# Nanobody variants against a Pseudonocardiaceae polyketide cyclase

The surface that this nanobody covered on the target, a polyketide cyclase from Pseudonocardiaceae, comprised an exposed strand edge, the neighbouring loops and a stretch near the N-terminus. All structures and binding effects described here came from computation, not experiment.

Target sequence: MTIHWPRGLSPEETSLHTRNELVVSTDAEVIWKMLVDARSWPDWYRNARGVELDDAVVLGPGTRFRWTTFNIRVDCIVTFFDPQRELGWTGTAFGTHGHHRWLLTPRSDGTTHVATEETQRGFLPAVAGAWLRPCLLHWHQRWLEGLDLSGSVHP

Starting nanobody: EVQLVESGGGVVQPGRSLRLSCAASGFSFSDNRMHWVRQAPGKGLEWIGNIDSKGKTYYNPSLKSLVTISRDDSTNTLYLQMNSLRAEDTAIYYCAKATRYRGGYYSIGYLDYWGKGTLVTVSS

Predicted complex (target, then binder):
């Protein structure tokens, strides 16, 4: 019932919430490696550019990173980190502040159920949420599909 | 070898403050960034913040107004001050560190060494 949302950024506390999910055709360890290797996101997720990490090779607890998505520069910090199970970060960009979380649930057949959710609050989601939501749902589904294709094909 | 021992946990009433300590040994404490992380019952790990070797602090934005991290390099001790505690702050609190560089980061993530934790229970 209760889930890991930061204070002030739960779905009940925000004006914009999206959830996407997919059963990905590989195990959680492979998916986890792709997610924490944020510098490589642009190689398989077209809506990611210019990923820069502070003092780290991969994402970990408290890692600060910046990247461009939807042509907007986002400044992020990793706030939830449970290897192969949960990754979450809080982000700030023009007119918005939010939290993005990933949940990985291994399945007995070697596949993994992956959910990604985002909440946002601030000026941008308050005035443009009806337009932002379909865009987020579309591209976050492409993000999930990129995990499936890249994780199962490329060694 | 590397040892991290947390202390100062216990039962505390809502609205009160609590200070946790982490005694460090087996490495050059003053050269290392140190982290606080917590885990509420049945939940994953929540990063609280860290402090670098120069004393600059970085916090989880959701907790920034409630916590203060400090260090005393002369006693190899890391501190977490928590204020205005609420029931949702009930958790095991850990101090942790990363190795400056390690192959295989993605199997353990950023933090390689953890204490055993100290339990904080916020209960009326």
């Amino acid at each position: 019932m209760t889930i890991h949302w930061p204070r002030g950024l739960s779905p009940e506390e925000t004006s914009l919430h999206t959830r996407n999910e997919l059963v990905v055709s590989t195990d959680a360890e492979v998916i986890w490696k792709m997610l924490v290797d944020a510098r490589s996101w642009p190689d398989w997720y077209r809506n990611a550019r210019g990923v820069e990490l502070d003092d780290a090779v991969v994402l970990g607890p408290g890692t600060r990173f910046r990247w461009t998505t939807f042509n907007i520069r986002v400044d992020c910090i990793v706030t939830f980190f449970d290897p192969q199970r949960e990754l979450g970060w809080t982000g700030t960009a023009f007119g918005t502040h939010g939290h993005h979380r990933w949940l990985l649930t291994p399945r007995s057949d070697g596949t993994t159920h992956v959910a990604t959710e985002e909440t946002q609050r601030g000026f941008l989601p308050a005035v443009a949420g009806a337009w932002l939501r379909p865009c987020l749902l579309h591209w976050h589904q492409r993000w999930l599909e990129g995990l499936d294709l890249s994780g199962s094909v490329h060694p | 070898e590397v040892q991290l021992v947390e202390s100062g946990g216990g039962v505390v009433q809502p609205g009160r403050s609590l200070r946790l300590s982490c005694a460090a040994s087996g490495f050059s404490f003053s050269d290392n960034r140190m982290h606080w992380v917590r885990q509420a019952p049945g939940k994953g790990l929540e990063w609280i913040g860290n402090i670098d070797s120069k004393g600059k602090t970085y916090y989880n934005p959701s907790l920034k107004s409630l916590v203060t991290i400090s260090r005393d390099d002369s006693t190899n001790t890391l501190y977490l001050q928590m204020n205005s505690l609420r029931a949702e702050d009930t958790a095991i609190y850990y101090c942790a560190k990363a190795t400056r560089y390690r192959g295989g980061y993605y199997s353990i993530g950023y933090l390689d060494y953890w204490g055993k934790g100290t339990l904080v229970t916020v209960s009326s």

Numbering runs sequentially along each chain, not by an antibody scheme. Initially, binder framework residues Leu45 and Trp47 formed backbone hydrogen bonds with target Phe81 and Thr79, and binder Arg33 made a salt bridge with target Asp55. The binder's CDR3 loop lay against target Lys33, Val57, Gly60 and Pro61. All substitutions were in the binder, and each variant was built on the baseline, the best design up to that point.

## 1. Positions 109, 110 and 111

Glycine 109 to alanine, tyrosine 110 to lysine and leucine 111 to phenylalanine left predicted binding essentially unchanged and were not kept. Position 110 exchanged target Gly60 and Pro61 for Pro83, while Phe111 preserved the leucine's contact with target Pro61.

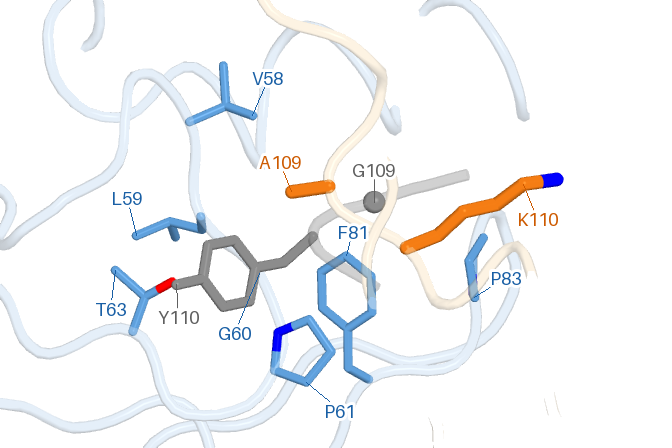
Tyrosine 110 to lysine and glycine 109 to alanine, with old side chains gray, new ones orange and target residues, including Pro61, Phe81 and Pro83, blue. The close-ups each come from a single predicted structure, whose polar contacts are dashed; the text follows the consensus of the predictions, so the two can differ.

## 2. Positions 101 and 108

Tyrosine 101 to arginine with isoleucine 108 to tyrosine gave a better predicted binder, which became the baseline. The contacts did not explain why: neither residue at 101 engaged the target consistently, and Tyr108 only grazed target Pro83, as the isoleucine had.

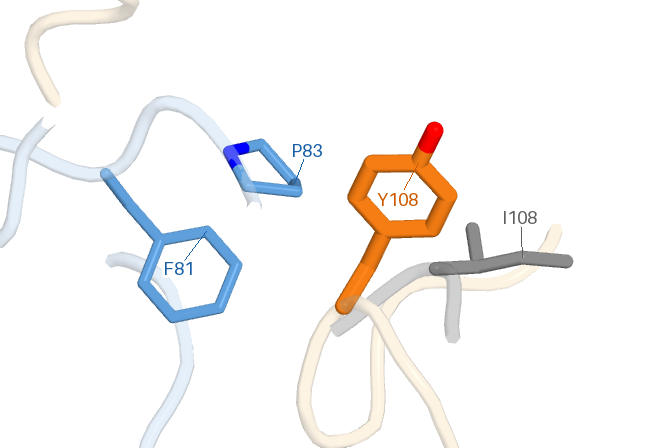
Isoleucine 108 to tyrosine beside target Phe81 and Pro83.

## 3. Positions 106 and 109

With tyrosine 106 to threonine and glycine 109 to tyrosine, the modelled interface deteriorated sharply. The original residues had lightly touched target Val58 and Phe81, respectively, but the variant could not be placed reliably. Glycine may have allowed a loop shape that tyrosine could not adopt.

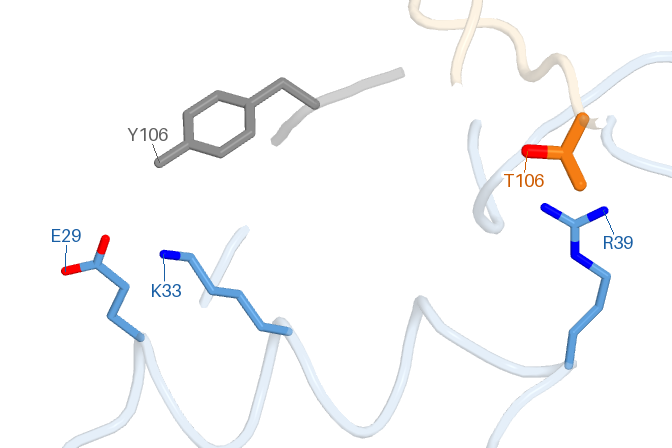
Tyrosine 106 to threonine, overlaid on the baseline pose, near target Glu29, Lys33 and Arg39.

## 4. Positions 109 and 110

Glycine 109 to tyrosine plus tyrosine 110 to phenylalanine was expected to reduce affinity. Tyr109 found no stable partner, and position 110 traded packing against target Ala56 for marginal contact with Gly60. Shared with the previous variant, Tyr109 was a plausible cause.

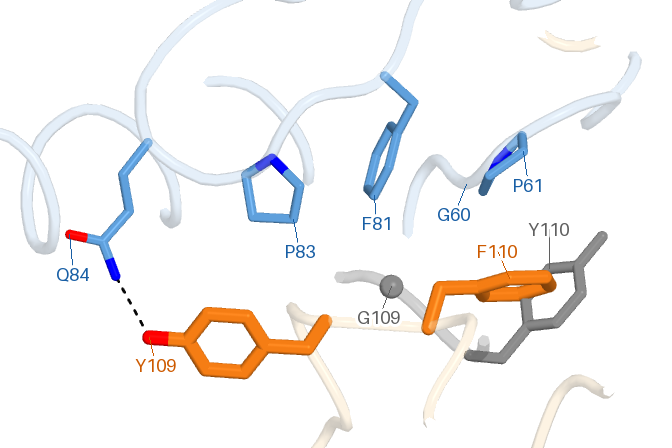
Tyrosine 110 to phenylalanine and glycine 109 to tyrosine, overlaid in the variant's pose near target Gly60, Pro61 and Phe81.

## 5. Positions 50 and 105

Asparagine 50 to leucine and tyrosine 105 to tryptophan made a poorer predicted binder. The larger ring lost the tyrosine's packing against target Val57. Position 50, in CDR2, had no lasting contact either way, though it could have acted indirectly.

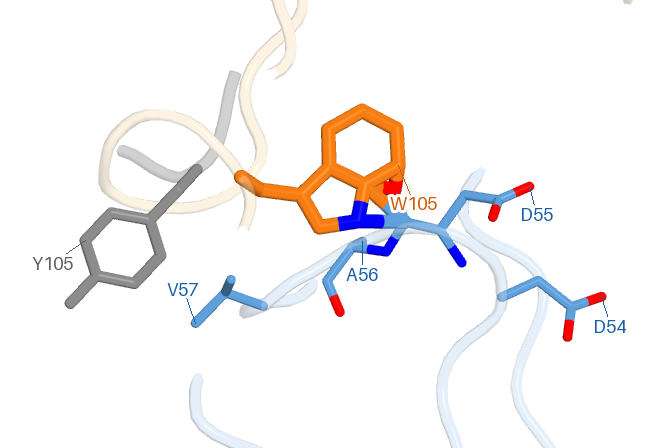
Tyrosine 105 to tryptophan, overlaid in the variant's pose near target Asp55 and Val57.

## 6. Positions 101 and 107

Returning arginine 101 to tyrosine while changing serine 107 to aspartate reduced expected affinity. The binder shifted, bringing Tyr101 against target Val57 and Tyr108 against target Asp55 and Ala56. The added packing was no net help, perhaps because a more negative CDR3 suited this acidic target loop poorly.

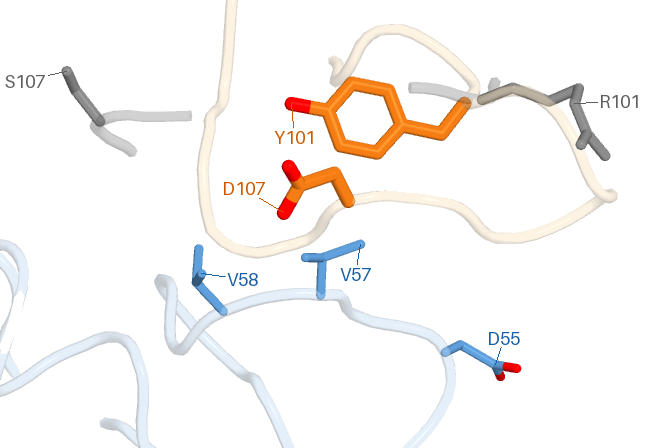
Arginine 101 to tyrosine and serine 107 to aspartate beside target Asp55, Val57 and Val58.

## 7. Positions 105 and 107

After tyrosine 105 to lysine and serine 107 to asparagine, the modelled interface improved, and both were retained. Asn107 reached target Pro83, and binder Tyr106 gained a backbone hydrogen bond with target Trp32. These gains apparently outweighed the packing lost by positions 105 and 111 against target Val57 and Pro61.

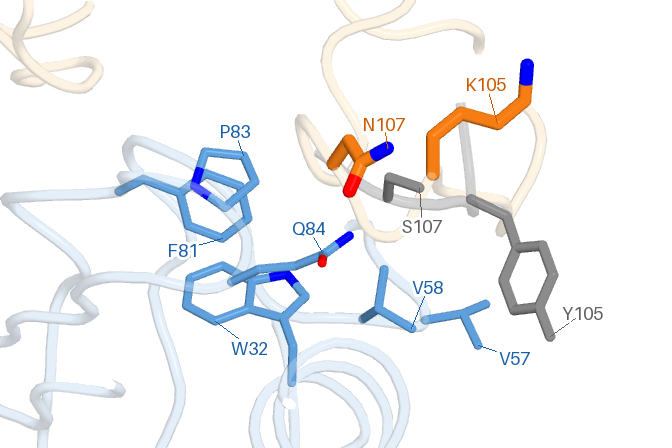
Serine 107 to asparagine and tyrosine 105 to lysine near target Trp32, Val58 and Pro83.

## 8. Positions 106 and 108

Tyrosine 106 to phenylalanine with tyrosine 108 to glycine made little difference to predicted affinity, so the baseline stood. Position 106 lost its hydrogen bond and its packing against target Lys33, Val36 and Val58, and Asn107 left target Pro83. Binder Leu111 regained target Pro61, possibly compensating.

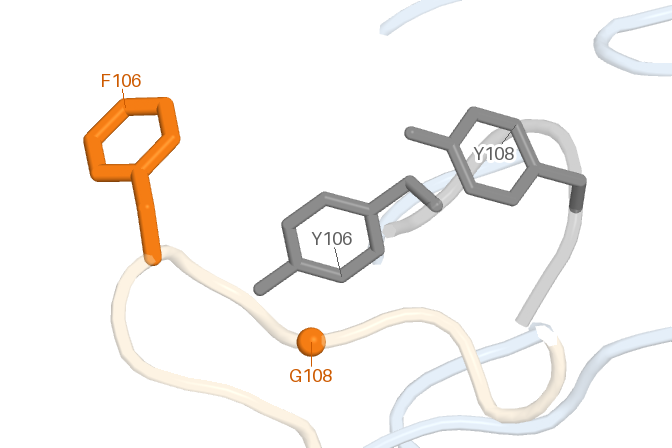
Tyrosine 106 to phenylalanine and tyrosine 108 to glycine, overlaid in the variant's pose with no target residue nearby.

## 9. Positions 106 and 110

Tyrosine 106 to phenylalanine, now with tyrosine 110 to glycine, was expected to enhance affinity and set a new baseline. Position 106 again disengaged, and position 110 gave up packing against target Asp55, Ala56 and Thr63, while binder Trp114 settled onto target Pro61. Removing the ring at 110 may have let the loop sit more comfortably.

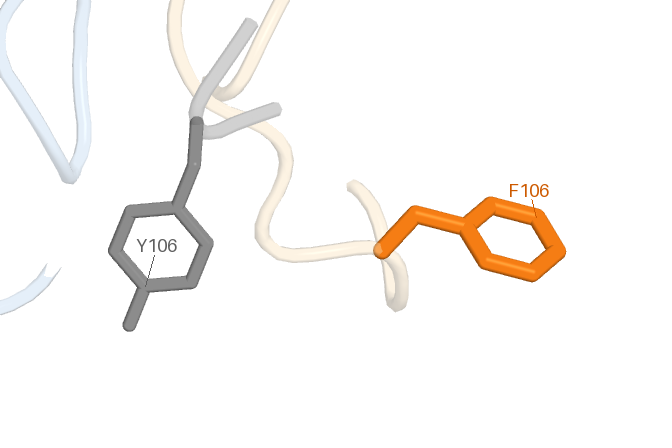
Tyrosine 106 to phenylalanine, overlaid in the variant's pose with no target residue close enough to show.

## 10. Positions 58 and 107

Tyrosine 58 to aspartate and asparagine 107 to tryptophan produced a comparable predicted binder and were not adopted. Asp58 formed a salt bridge with target Arg64, while position 107 left target Val57 and binder Phe106 moved against it. Exposed salt bridges often barely repay the cost of shedding water.

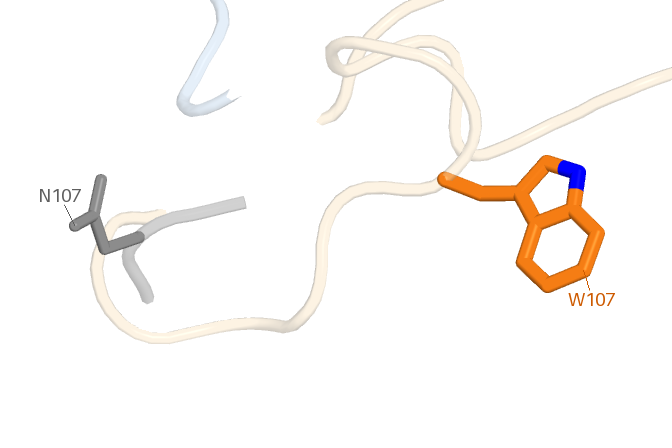
Asparagine 107 to tryptophan, overlaid in the variant's pose with no target residue in range.

## 11. Positions 35, 108 and 111

Histidine 35 to proline, tyrosine 108 to asparagine and leucine 111 to glutamate yielded a far poorer predicted binder. The pose moved, and binder Trp114 lost target Pro61. Proline may have distorted the binder's strand, and glutamate placed a charge beside that nonpolar target ring, but neither effect was isolated.

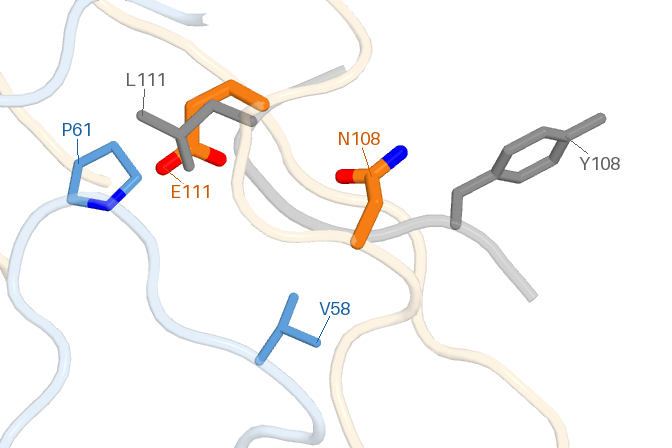
Tyrosine 108 to asparagine and leucine 111 to glutamate, overlaid in the variant's pose near target Val58 and Pro61.

## 12. Positions 107 and 109

With asparagine 107 to isoleucine and glycine 109 to phenylalanine, the modelled interface deteriorated. Position 107 still only brushed target Val57. Phe109 rested against target Phe81, but binder Trp114 left target Pro61, suggesting that bulk at 109 disturbed nearby packing.

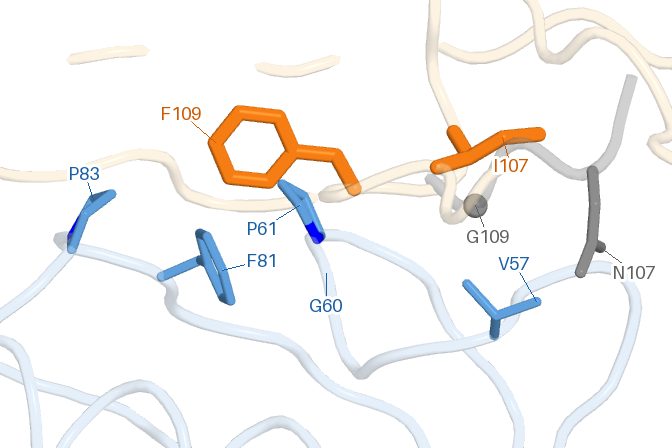
Glycine 109 to phenylalanine and asparagine 107 to isoleucine, overlaid in the variant's pose near target Val57, Pro61 and Phe81.

## 13. Positions 58 and 111

Tyrosine 58 to asparagine plus leucine 111 to tryptophan lowered predicted affinity. Trp111 took over target Pro61 from binder Trp114, and the pose shifted. Binder Tyr108 gained target Lys33 and Val36, but binder Ser62 lost target Pro6. The larger ring may have levered the framework aside.

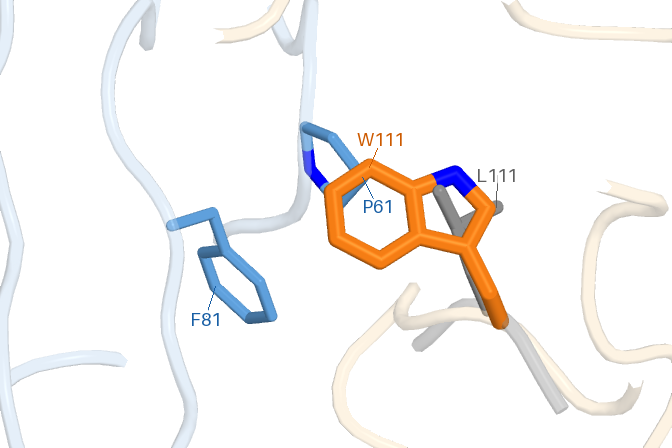
Leucine 111 to tryptophan, overlaid in the variant's pose beside target Pro61 and Phe81.

## 14. Positions 108 and 109

Tyrosine 108 to tryptophan and glycine 109 to leucine gave a poorer predicted binder. Trp108 merely skimmed target Val58 and Leu59, while Leu109 leaned on target Phe81. Again, packing from 109 seemed worth less than glycine's small size or flexibility.

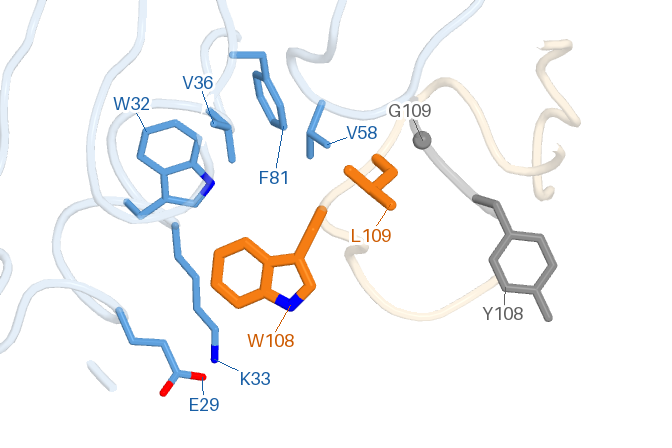
Tyrosine 108 to tryptophan and glycine 109 to leucine, overlaid in the variant's pose near target Trp32, Val58 and Phe81.

## 15. Positions 109, 111 and 112

Glycine 109 to aspartate, leucine 111 to phenylalanine and aspartate 112 to alanine were expected to reduce affinity greatly. Phe111 met target Pro61 in a shifted pose, but binder Ser62 and Trp114 lost their packing. Asp109 lay near nonpolar target Phe81 and Pro83, probably a poor setting for a charge. Position 112 remained unengaged.

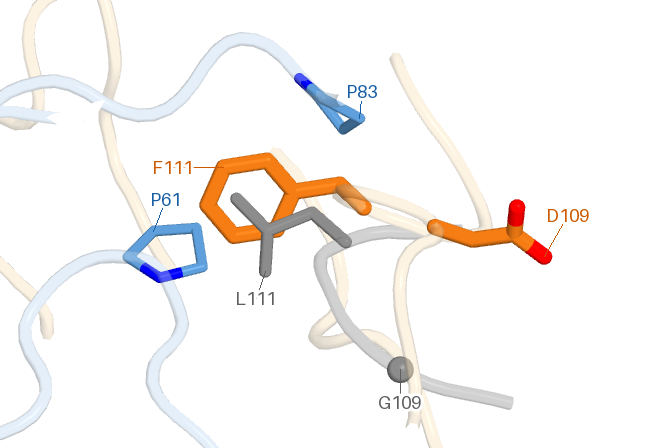
Glycine 109 to aspartate and leucine 111 to phenylalanine, overlaid in the variant's pose near target Pro61 and Pro83.

## 16. Positions 107 and 111

Changing asparagine 107 to phenylalanine and leucine 111 to phenylalanine caused the modelled interface to deteriorate. Phe107 found no steady partner. As Phe111 engaged target Pro61, the binder shifted and Trp114 lost that contact, which a salt bridge from binder Asp89 to target Arg7 apparently could not offset.

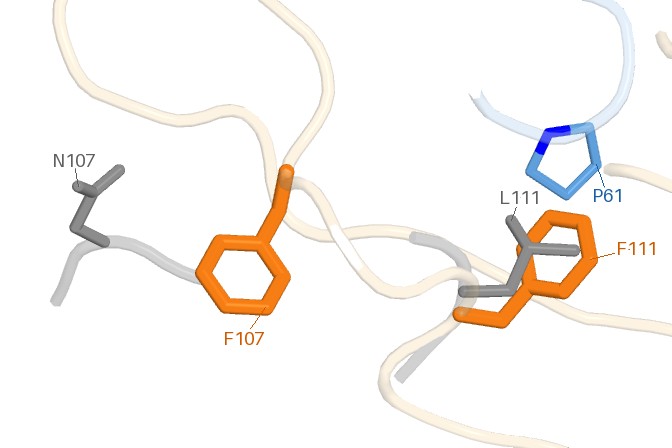
Asparagine 107 to phenylalanine and leucine 111 to phenylalanine, overlaid in the variant's pose near target Pro61.

## 17. Positions 58, 106 and 111

Tyrosine 58 to threonine, phenylalanine 106 to tyrosine and leucine 111 to isoleucine made a better predicted binder and were kept. Ile111 sat against target Pro61 without displacing binder Trp114, while binder Tyr108 gained a hydrogen bond to target Trp32 and packing against Trp32 and Pro83. Thr58 only grazed target Ile77 and Tyr106 had no stable contact, so the benefit may have been partly indirect.

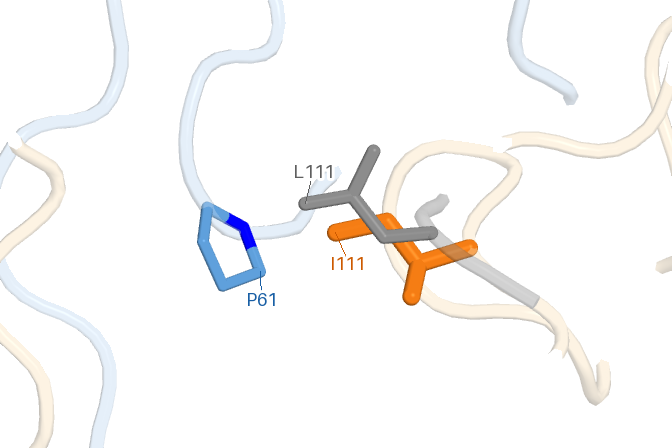
Leucine 111 to isoleucine beside target Pro61.

## The resulting design and what the target favors

Variant 17 was the best overall, a far better predicted binder than the start, with a confidently modelled interface. It carried Thr58, Arg101, Lys105, Asn107, Tyr108, Gly110 and Ile111.

Final sequence: EVQLVESGGGVVQPGRSLRLSCAASGFSFSDNRMHWVRQAPGKGLEWIGNIDSKGKTTYNPSLKSLVTISRDDSTNTLYLQMNSLRAEDTAIYYCAKATRRRGGKYNYGGIDYWGKGTLVTVSS

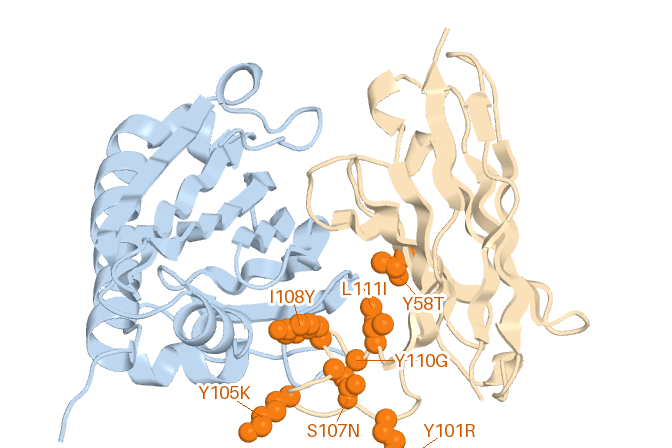
The final complex, with the target pale blue, the binder pale orange and side chains differing from the start as orange spheres.

The predictions favored a binder anchored by its framework. Leu45 and Trp47 paired with the backbone of target Phe81 and Thr79, and the tryptophan ring covered target Pro61, Gly62 and Ile77. Arginines suited the loop around target Asp55: binder Arg33 supplied a salt bridge, and binder Arg102 hydrogen-bonded to the backbone of target Leu53 and Ala56. These positions were never varied, so their importance was inferred from contacts.

In CDR3, the predictions favored tyrosine at 108, offering a hydrogen bond to target Trp32 and a ring against Trp32, Phe81 and Pro83. They also favored glycines at 109 and 110, the former pairing with the backbone of target Val58, and a branched aliphatic residue at 111 that shared target Pro61 with binder Trp114.

They disfavored bulky or acidic residues at 109, glutamate at 111, and aromatic rings at 111 once Trp114 had engaged. Because substitutions always came in groups, these preferences were patterns across variants, and an added contact alone was a poor guide to predicted affinity.